# Designing a nanobody against a bacterial carrier domain

The target is a carrier domain-containing protein from Gammaproteobacteria, and the sequence used here may be just one of its domains.

Target sequence: MTDYQEYLDFLYSALAFQNKKQLVLSEDTALVADMGLSSLEVMEFIEKIEDHFDISIPLNILPDVNTIGDLAKKVRELNL

The binder is a nanobody of 112 residues. Numbering runs sequentially along each chain rather than following an antibody scheme.

Starting design: EVQLVESGGGLVQAGGSLRLSCVASGIISSDSLMAWYRQPPGNERDWVATIIRESTHYADSVKGRFTVSRDNAKNTLYLQMNSLEPEDTATYYCWDLDNQIWGQGTLVTVSS

The predicted pose of the binder on its target:
Amino acid sequence: MTDYQEYLDFLYSALAFQNKKQLVLSEDTALVADMGLSSLEVMEFIEKIEDHFDISIPLNILPDVNTIGDLAKKVRELNL
Amino acid sequence: EVQLVESGGGLVQAGGSLRLSCVASGIISSDSLMAWYRQPPGNERDWVATIIRESTHYADSVKGRFTVSRDNAKNTLYLQMNSLEPEDTATYYCWDLDNQIWGQGTLVTVSS
């Protein structure tokens, strides 16, 4: 069993430099709509996650990942 | 508001070629990630190819046969499909990350 909060906490820390508006991040925070990340920033964020967990995130899921929580759930599934 | 419209699909014999187009009805940033996906009949959506600026990426199943490109002056994303196989049969969709929008799809049928 994997602690979902541990995935969220890492994702929050990995977004620290991109969080220029200093939003209070939550699992419901949208990467594009709320944080305003560019396509390049989204891909950089994904690379940080892949490096940290030593996983490969398939590009097939990108249209389904809107919020930090969406991504955290997918990363947890891949890392189980 | 931006809309994406795919075209160029059709029936083609194995070994043939098709070029798909995806025209945006509004302005899309040249830096936006755009991609092609496909949904084979009765199956889940599969990633095909991605372009961001000059960088291109391909699924292993299409690498070497398909080429993604964009013409920013025409607001158009292209997918050149060569050496088509029956397994390439699907509805092909374009997608834009910055606007988070899909096109309505264009059907490609590859006969053996």

The site on the target is largely helical. One part runs from the loop residues Leu37 and Ser38 into Ser39, Leu40, Val42 and Met43, with Val32 nearby. The other spans Leu59, Asn60 and Leu62 to Asn66. The nanobody meets the first part with its CDR loops, and the second with Trp95 of CDR3 and the framework residues Tyr37, Arg45, Trp47 and Trp102.

All structures and binding effects here are computed, and none has been tested by experiment. Each round mutates the working design, the best so far, and is compared with it.

## Round 1: I52L

Ile52, in the binder's CDR2, rests against the target's Ser39 and Leu40. Changing it to leucine is predicted to improve binding, and I52L enters the working design. Leu52 keeps the Leu40 contact. The contacts do not explain the gain, though branching farther from the backbone may give an easier fit.

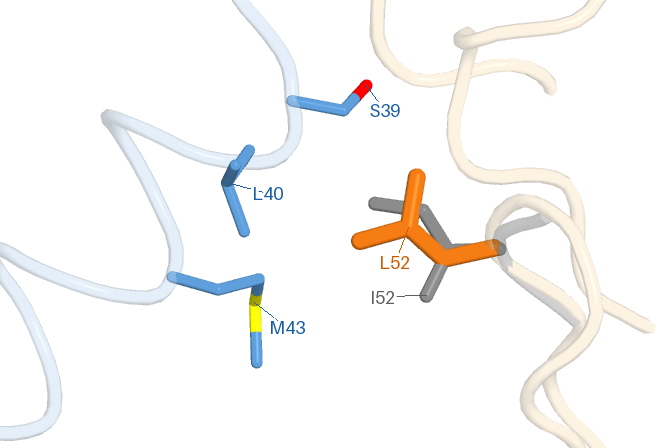
I52L beside target Ser39, Leu40 and Met43, with the old side chain gray, the new one orange and the target's residues blue. Only one of the repeated predictions is pictured each time, with dashes for its possible hydrogen bonds; the text follows the consensus of the predictions, so the two can differ.

## Round 2: L52N+W95V

The binder's Leu52 touches target Leu40, while its Trp95 lies against target Leu62 and Pro63. Computed binding goes down sharply, and no reliable complex emerges. Both mutations give up nonpolar surface, so either could be responsible.

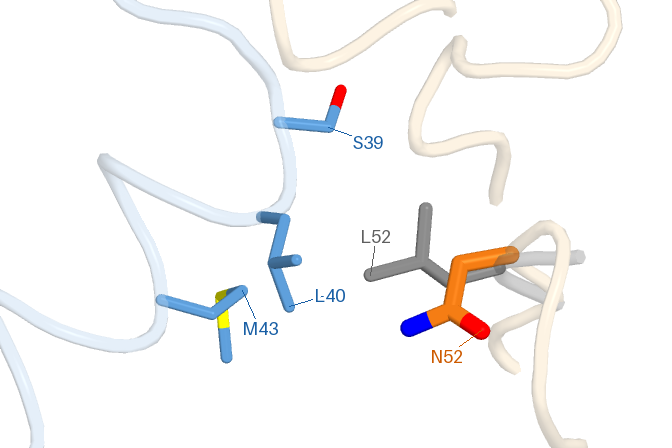
L52N near target Ser39, Leu40 and Met43, with the variant laid onto the earlier design's pose.

## Round 3: L33S+W95V

Leu33, in CDR1, contacts target Met43 and makes a backbone hydrogen bond to target Ser39. It is mutated along with Trp95, the partner of target Leu62 and Pro63. The pair is predicted to be very damaging, leaving the binder's placement uncertain. Serine retains the backbone atoms, but both new side chains are probably too small to cover their hydrophobic patches.

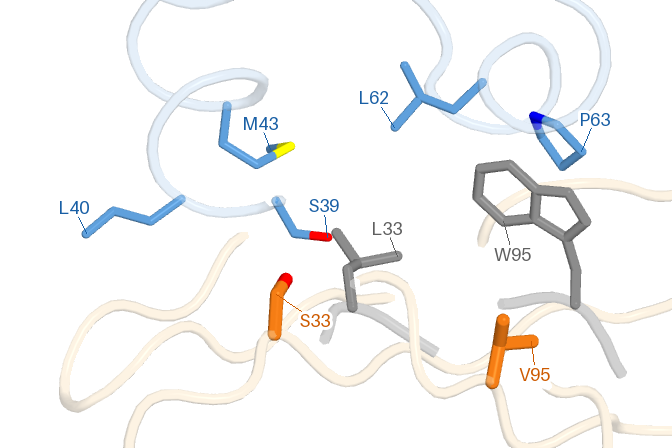
L33S+W95V with target Ser39, Leu40, Met43, Leu62 and Pro63.

## Round 4: L52Y+W95Y

Tyrosines replace Leu52, which meets target Leu40, and Trp95, which covers target Leu62 and Pro63. This is predicted to impair binding severely, and the model finds no dependable arrangement. Tyrosine may be too bulky at 52 or an incomplete substitute for tryptophan's double ring at 95.

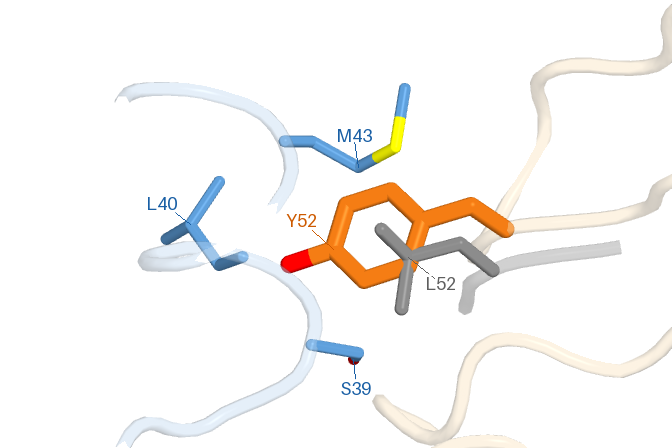
L52Y beside target Ser39, Leu40 and Met43.

## Round 5: L52I+L97Q

Leu52, next to target Leu40, reverts to isoleucine. Leu97 of CDR3, which in the working design touches target Ser39, Val42 and Leu62, becomes glutamine. Computed binding goes down.

Ile52 now only grazes the target, and Gln97 keeps just Ser39. The interface also shifts: binder Leu33 trades Met43 for Leu62, Tyr37 moves its hydrogen bond from the Leu59 backbone to that of Asn60, and Arg45 loses its own bond there. A polar amide probably suits Val42 and Leu62 poorly, but undoing round 1 may contribute too.

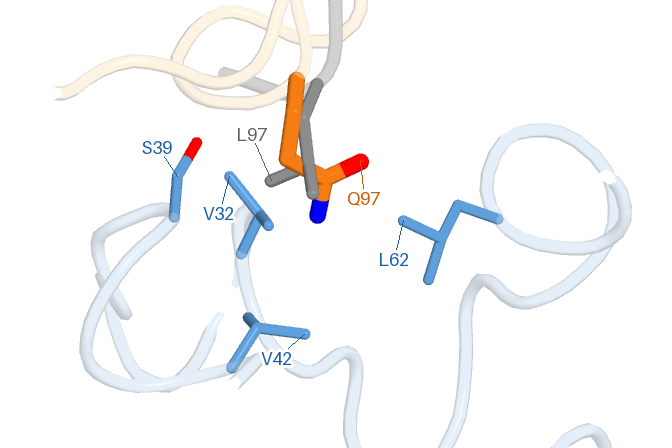
L97Q with target Val32, Ser39, Val42 and Leu62.

## Round 6: R53P+D98F

The binder's Arg53 brushes target Leu40, and its Asp98 hydrogen-bonds to target Ser39. Together the mutations are predicted to be highly damaging, with no trustworthy binding geometry. Phenylalanine's side chain cannot make that hydrogen bond, and proline might distort CDR2.

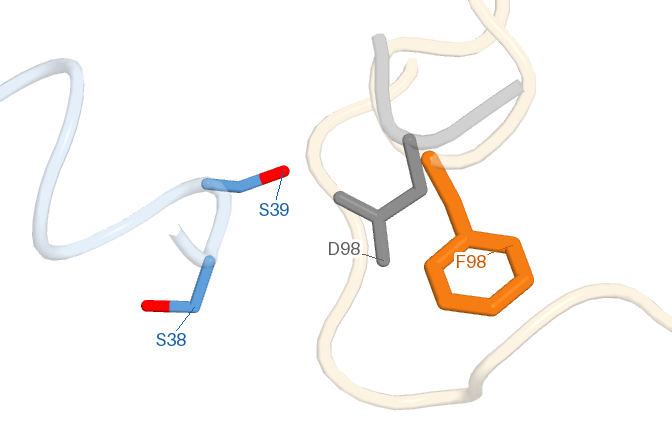
D98F near target Ser38 and Ser39, with the variant laid onto the earlier design's pose.

## Round 7: L97I

Leu97, which sits against target Ser39, Val42 and Leu62, is exchanged for its isomer. Computed binding falls steeply, and the complex can no longer be modeled with confidence. The two residues match in size and are both hydrophobic, so shape is the likely cause: isoleucine branches next to the backbone and may fit this spot badly.

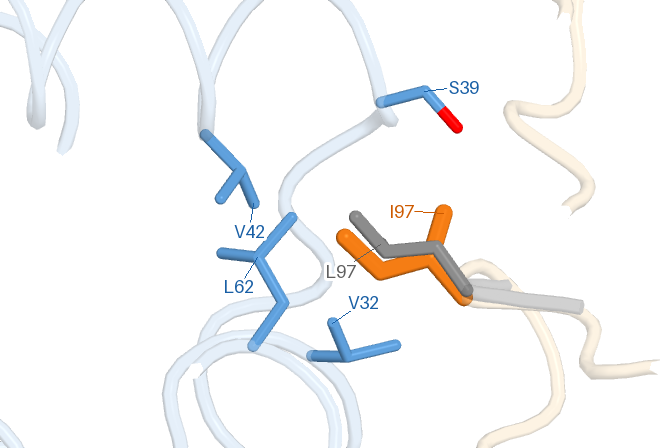
L97I with target Val32, Ser39, Val42 and Leu62.

## Round 8: D98Y

Tyrosine replaces Asp98, a hydrogen-bond partner of target Ser39. The mutation is predicted to impair binding. Tyr98 lies against target Val32, which binder Gln100 stops touching, while binder Arg45 picks up contact with Pro63. The new packing apparently does not repay the lost bond to Ser39.

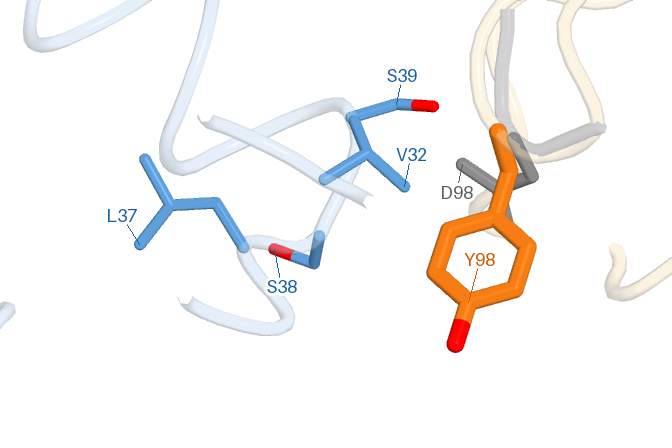
D98Y with target Val32, Leu37, Ser38 and Ser39.

## Round 9: W95H

Histidine takes the place of Trp95 over target Leu62 and Pro63. The prediction is a large drop in binding, without a credible docked structure. This single mutation shows that position 95 matters in its own right, probably because a small, polar ring cannot cover both nonpolar residues.

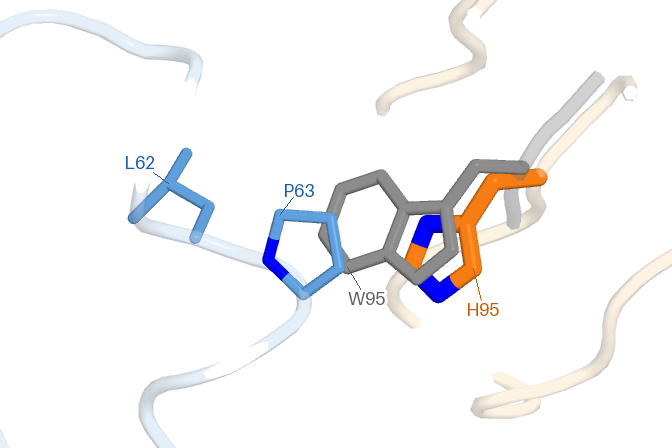
W95H beside target Leu62 and Pro63.

## Round 10: W95F+L97F

Trp95 contacts target Leu62 and Pro63, and Leu97 shares Leu62 while also touching Ser39 and Val42. Making both phenylalanine is predicted to be severely damaging, and the binding mode is left unresolved. Hydrophobicity alone seems insufficient when one side chain shrinks and its neighbor grows.

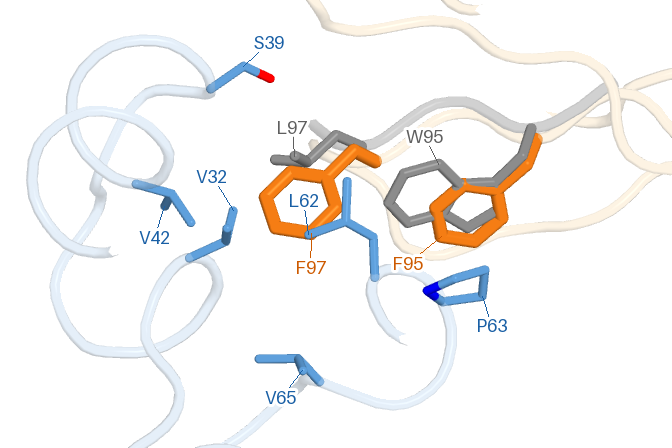
W95F+L97F with target Val32, Ser39, Val42, Leu62, Pro63 and Val65.

## Round 11: D31S

Asp31, in the binder's CDR1, makes only glancing contact with target Ser39. Serine is predicted to be tolerated, with binding about the same, and the working design keeps aspartate. Ser31 is just as peripheral, which suggests that the negative charge matters little here.

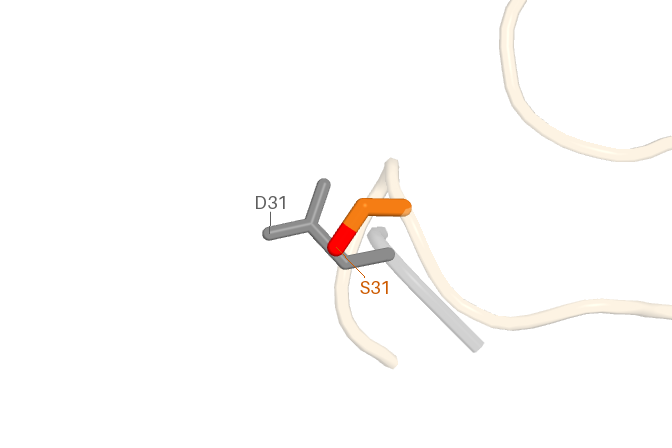
D31S, with no target residue close enough to be drawn.

## Round 12: H57N+D98Q

His57 of CDR2 has no steady contact with the target, whereas Asp98 hydrogen-bonds to target Ser39. Computed binding goes up, and both mutations join the working design.

Gln98 keeps a bond to Ser39, adds bonds to the backbone of target Leu37 and Ser39, and leans on Ser38. Binder Gln100 loses its Val32 contact, and Asn57 stays clear of the target. Glutamine is longer than aspartate and can donate as well as accept hydrogen bonds, a plausible source of the gain, although neither mutation is tested alone.

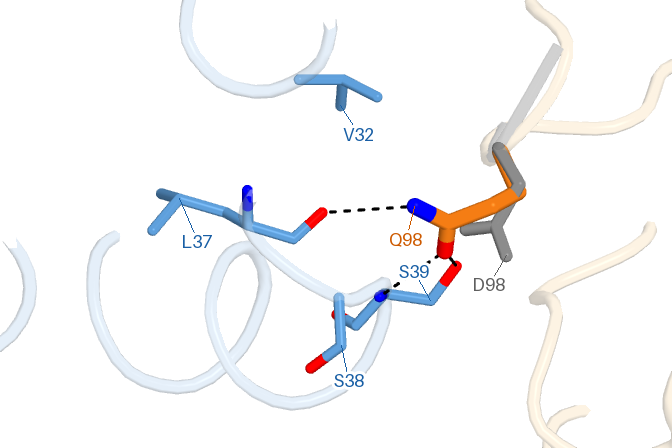
D98Q with target Val32, Leu37, Ser38 and Ser39.

## Round 13: L52Q+R53N

In the current working design, Leu52 presses on target Ser39 and Leu40, and Arg53 skims Leu40. The two amides are predicted to impair binding greatly. Gln52 makes only faint contact, Asn53 has no stable partner, and binder Leu97 loses target Leu62. Removing the nonpolar partner of Leu40 may loosen the wider interface, though R53N could share the blame.

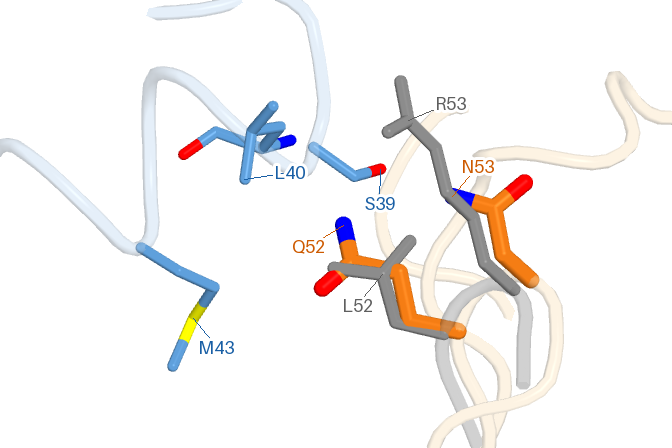
L52Q+R53N with target Ser39, Leu40 and Met43.

## Round 14: S32N+L97S

The binder's Ser32 lies at the fringe of target Ser39, while Leu97 contacts Ser39, Val42 and Leu62. Computed binding drops a long way, and no convincing complex forms in the model. L97S is the likelier cause, since a small polar residue would leave Val42 and Leu62 uncovered, but the pair does not isolate it.

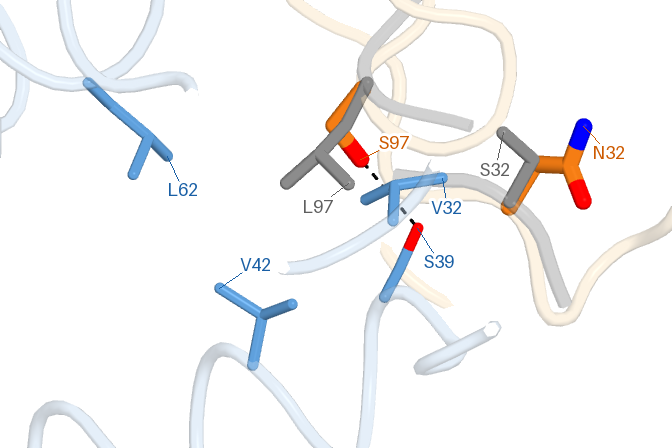
S32N+L97S with target Val32, Ser39, Val42 and Leu62.

## Round 15: W95I

Isoleucine replaces the tryptophan lying across target Leu62 and Pro63. It is predicted to be very damaging, and the binder has no well-defined position. A compact aliphatic group presumably cannot stand in for a broad, flat ring against proline.

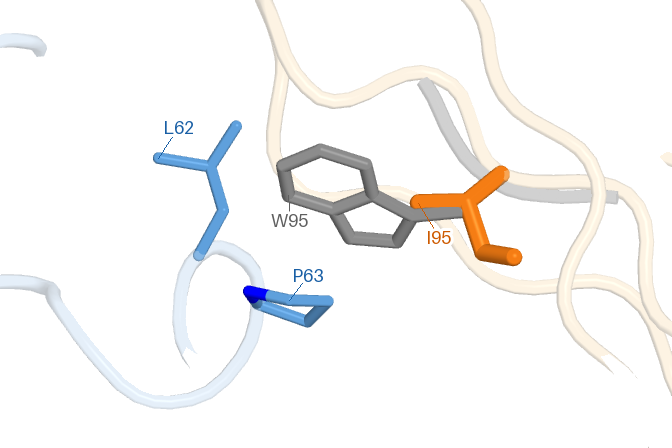
W95I near target Leu62 and Pro63, with the variant laid onto the earlier design's pose.

## Round 16: L33E+Q98Y

Leu33 touches target Met43 and bonds to Ser39 through its backbone. Gln98 hydrogen-bonds to target Leu37 and Ser39 and contacts Ser38. Computed binding goes down heavily, with no reliable structure to inspect. Glutamate would put a charge against methionine, and tyrosine probably forfeits the polar network, in line with round 8.

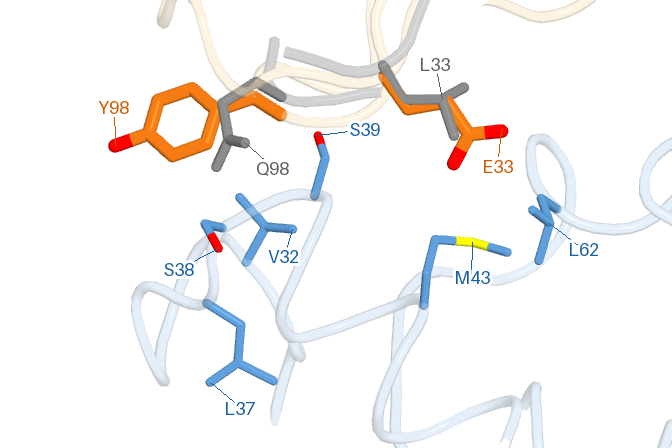
L33E+Q98Y with target Val32, Leu37, Ser38, Ser39, Met43 and Leu62.

## Round 17: S30P+N99L

Neither Ser30 in CDR1 nor Asn99 in CDR3 has a lasting contact with the target. The pair is predicted to be advantageous and is carried into the working design. Pro30 and Leu99 also lack steady contacts, so the interface offers no explanation. An effect on loop shape or stiffness is possible.

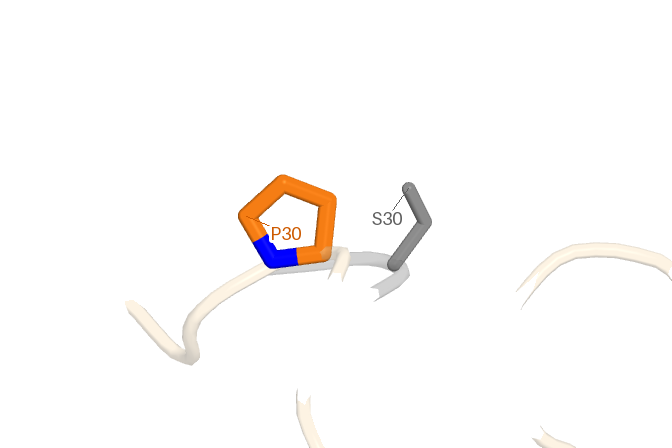
S30P, with no target residue close enough to be drawn.

## Round 18: W95Y+L97Y

Tyrosines replace Trp95, on target Leu62 and Pro63, and Leu97, on target Ser39, Val42 and Leu62. Binding is predicted to be strongly impaired. Tyr95 retains only Pro63. Tyr97 keeps Val42 and Leu62 and adds a hydrogen bond to the target's Val65 backbone, but loses Ser39. The extra bond apparently cannot make up for the altered packing.

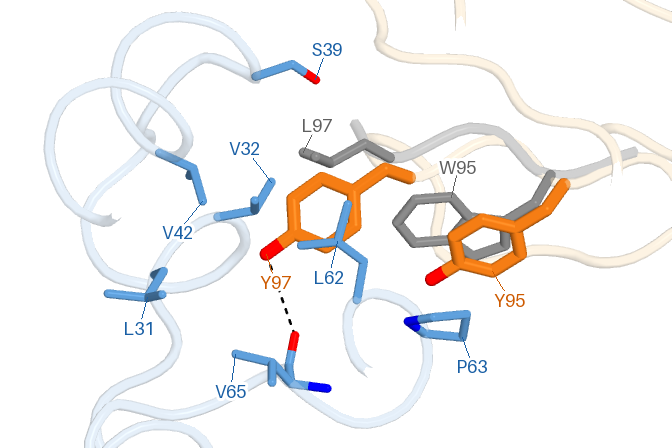
W95Y+L97Y with target Leu31, Val32, Ser39, Val42, Leu62, Pro63 and Val65.

## Round 19: W95F

Trp95, spanning target Leu62 and Pro63, becomes phenylalanine on its own. Computed binding goes down. Phe95 holds Pro63 but lets go of Leu62, and binder Arg45 loses its Pro63 contact. A single ring seems too small to bridge both residues. The loss is milder than in round 10, hinting that L97F added harm there, although the working design has since changed.

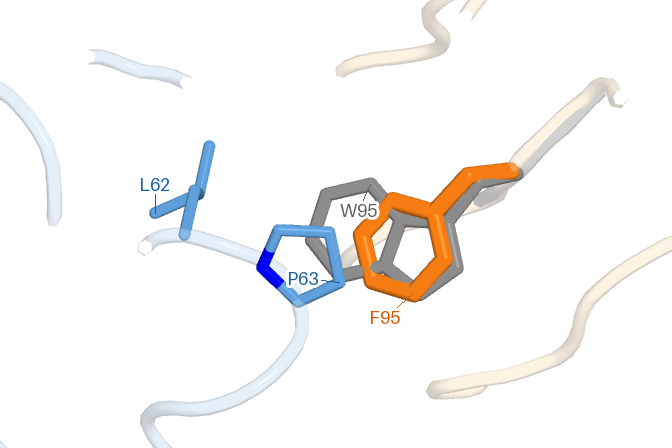
W95F beside target Leu62 and Pro63.

## What this target wants from a binder

The best design overall comes from round 17 and carries S30P+I52L+H57N+D98Q+N99L. Its predicted binding is far better than that of the start, and its interface is modeled with confidence.

Final design: EVQLVESGGGLVQAGGSLRLSCVASGIISPDSLMAWYRQPPGNERDWVATILRESTNYADSVKGRFTVSRDNAKNTLYLQMNSLEPEDTATYYCWDLQLQIWGQGTLVTVSS

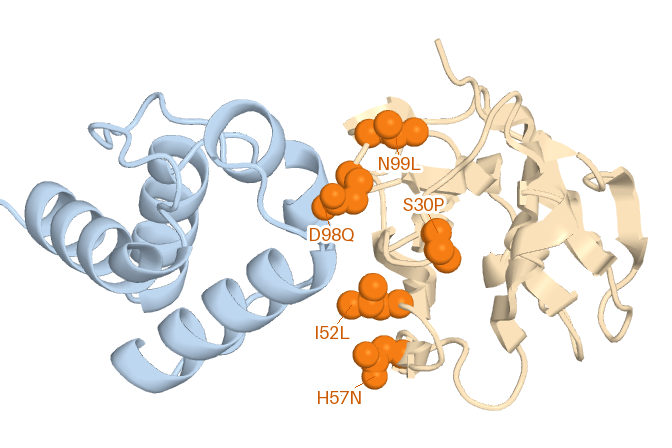
The whole final complex, with the target pale blue, the binder pale orange and the side chains that differ from the start as orange spheres.

The predictions favor closely fitted nonpolar side chains in the binder: tryptophan at 95 across target Leu62 and Pro63, leucine at 97 against Val42 and Leu62, and leucine at 52 on Leu40. Leu33 on target Met43 also appears useful, though it is changed only in pairs. At 98 they favor a polar side chain that bonds to the target's Leu37 to Ser39 stretch, with glutamine in the best design.

The framework supplies the rest. Binder Tyr37, Arg45, Trp47 and Trp102 engage target Leu59, Asn60 and Pro63, and Arg45 forms a salt bridge with Asp64. These residues are never mutated, so their importance is inferred from contacts alone. Binder positions 30, 31, 57 and 99, with little or no contact, appear to leave room for variation.

The predictions argue against smaller side chains at 95, isoleucine at 97 and aromatic rings at 98. On the evidence of paired mutations, they also disfavor polar residues at 33, 52 and 97, and bulky rings at 52 and 97.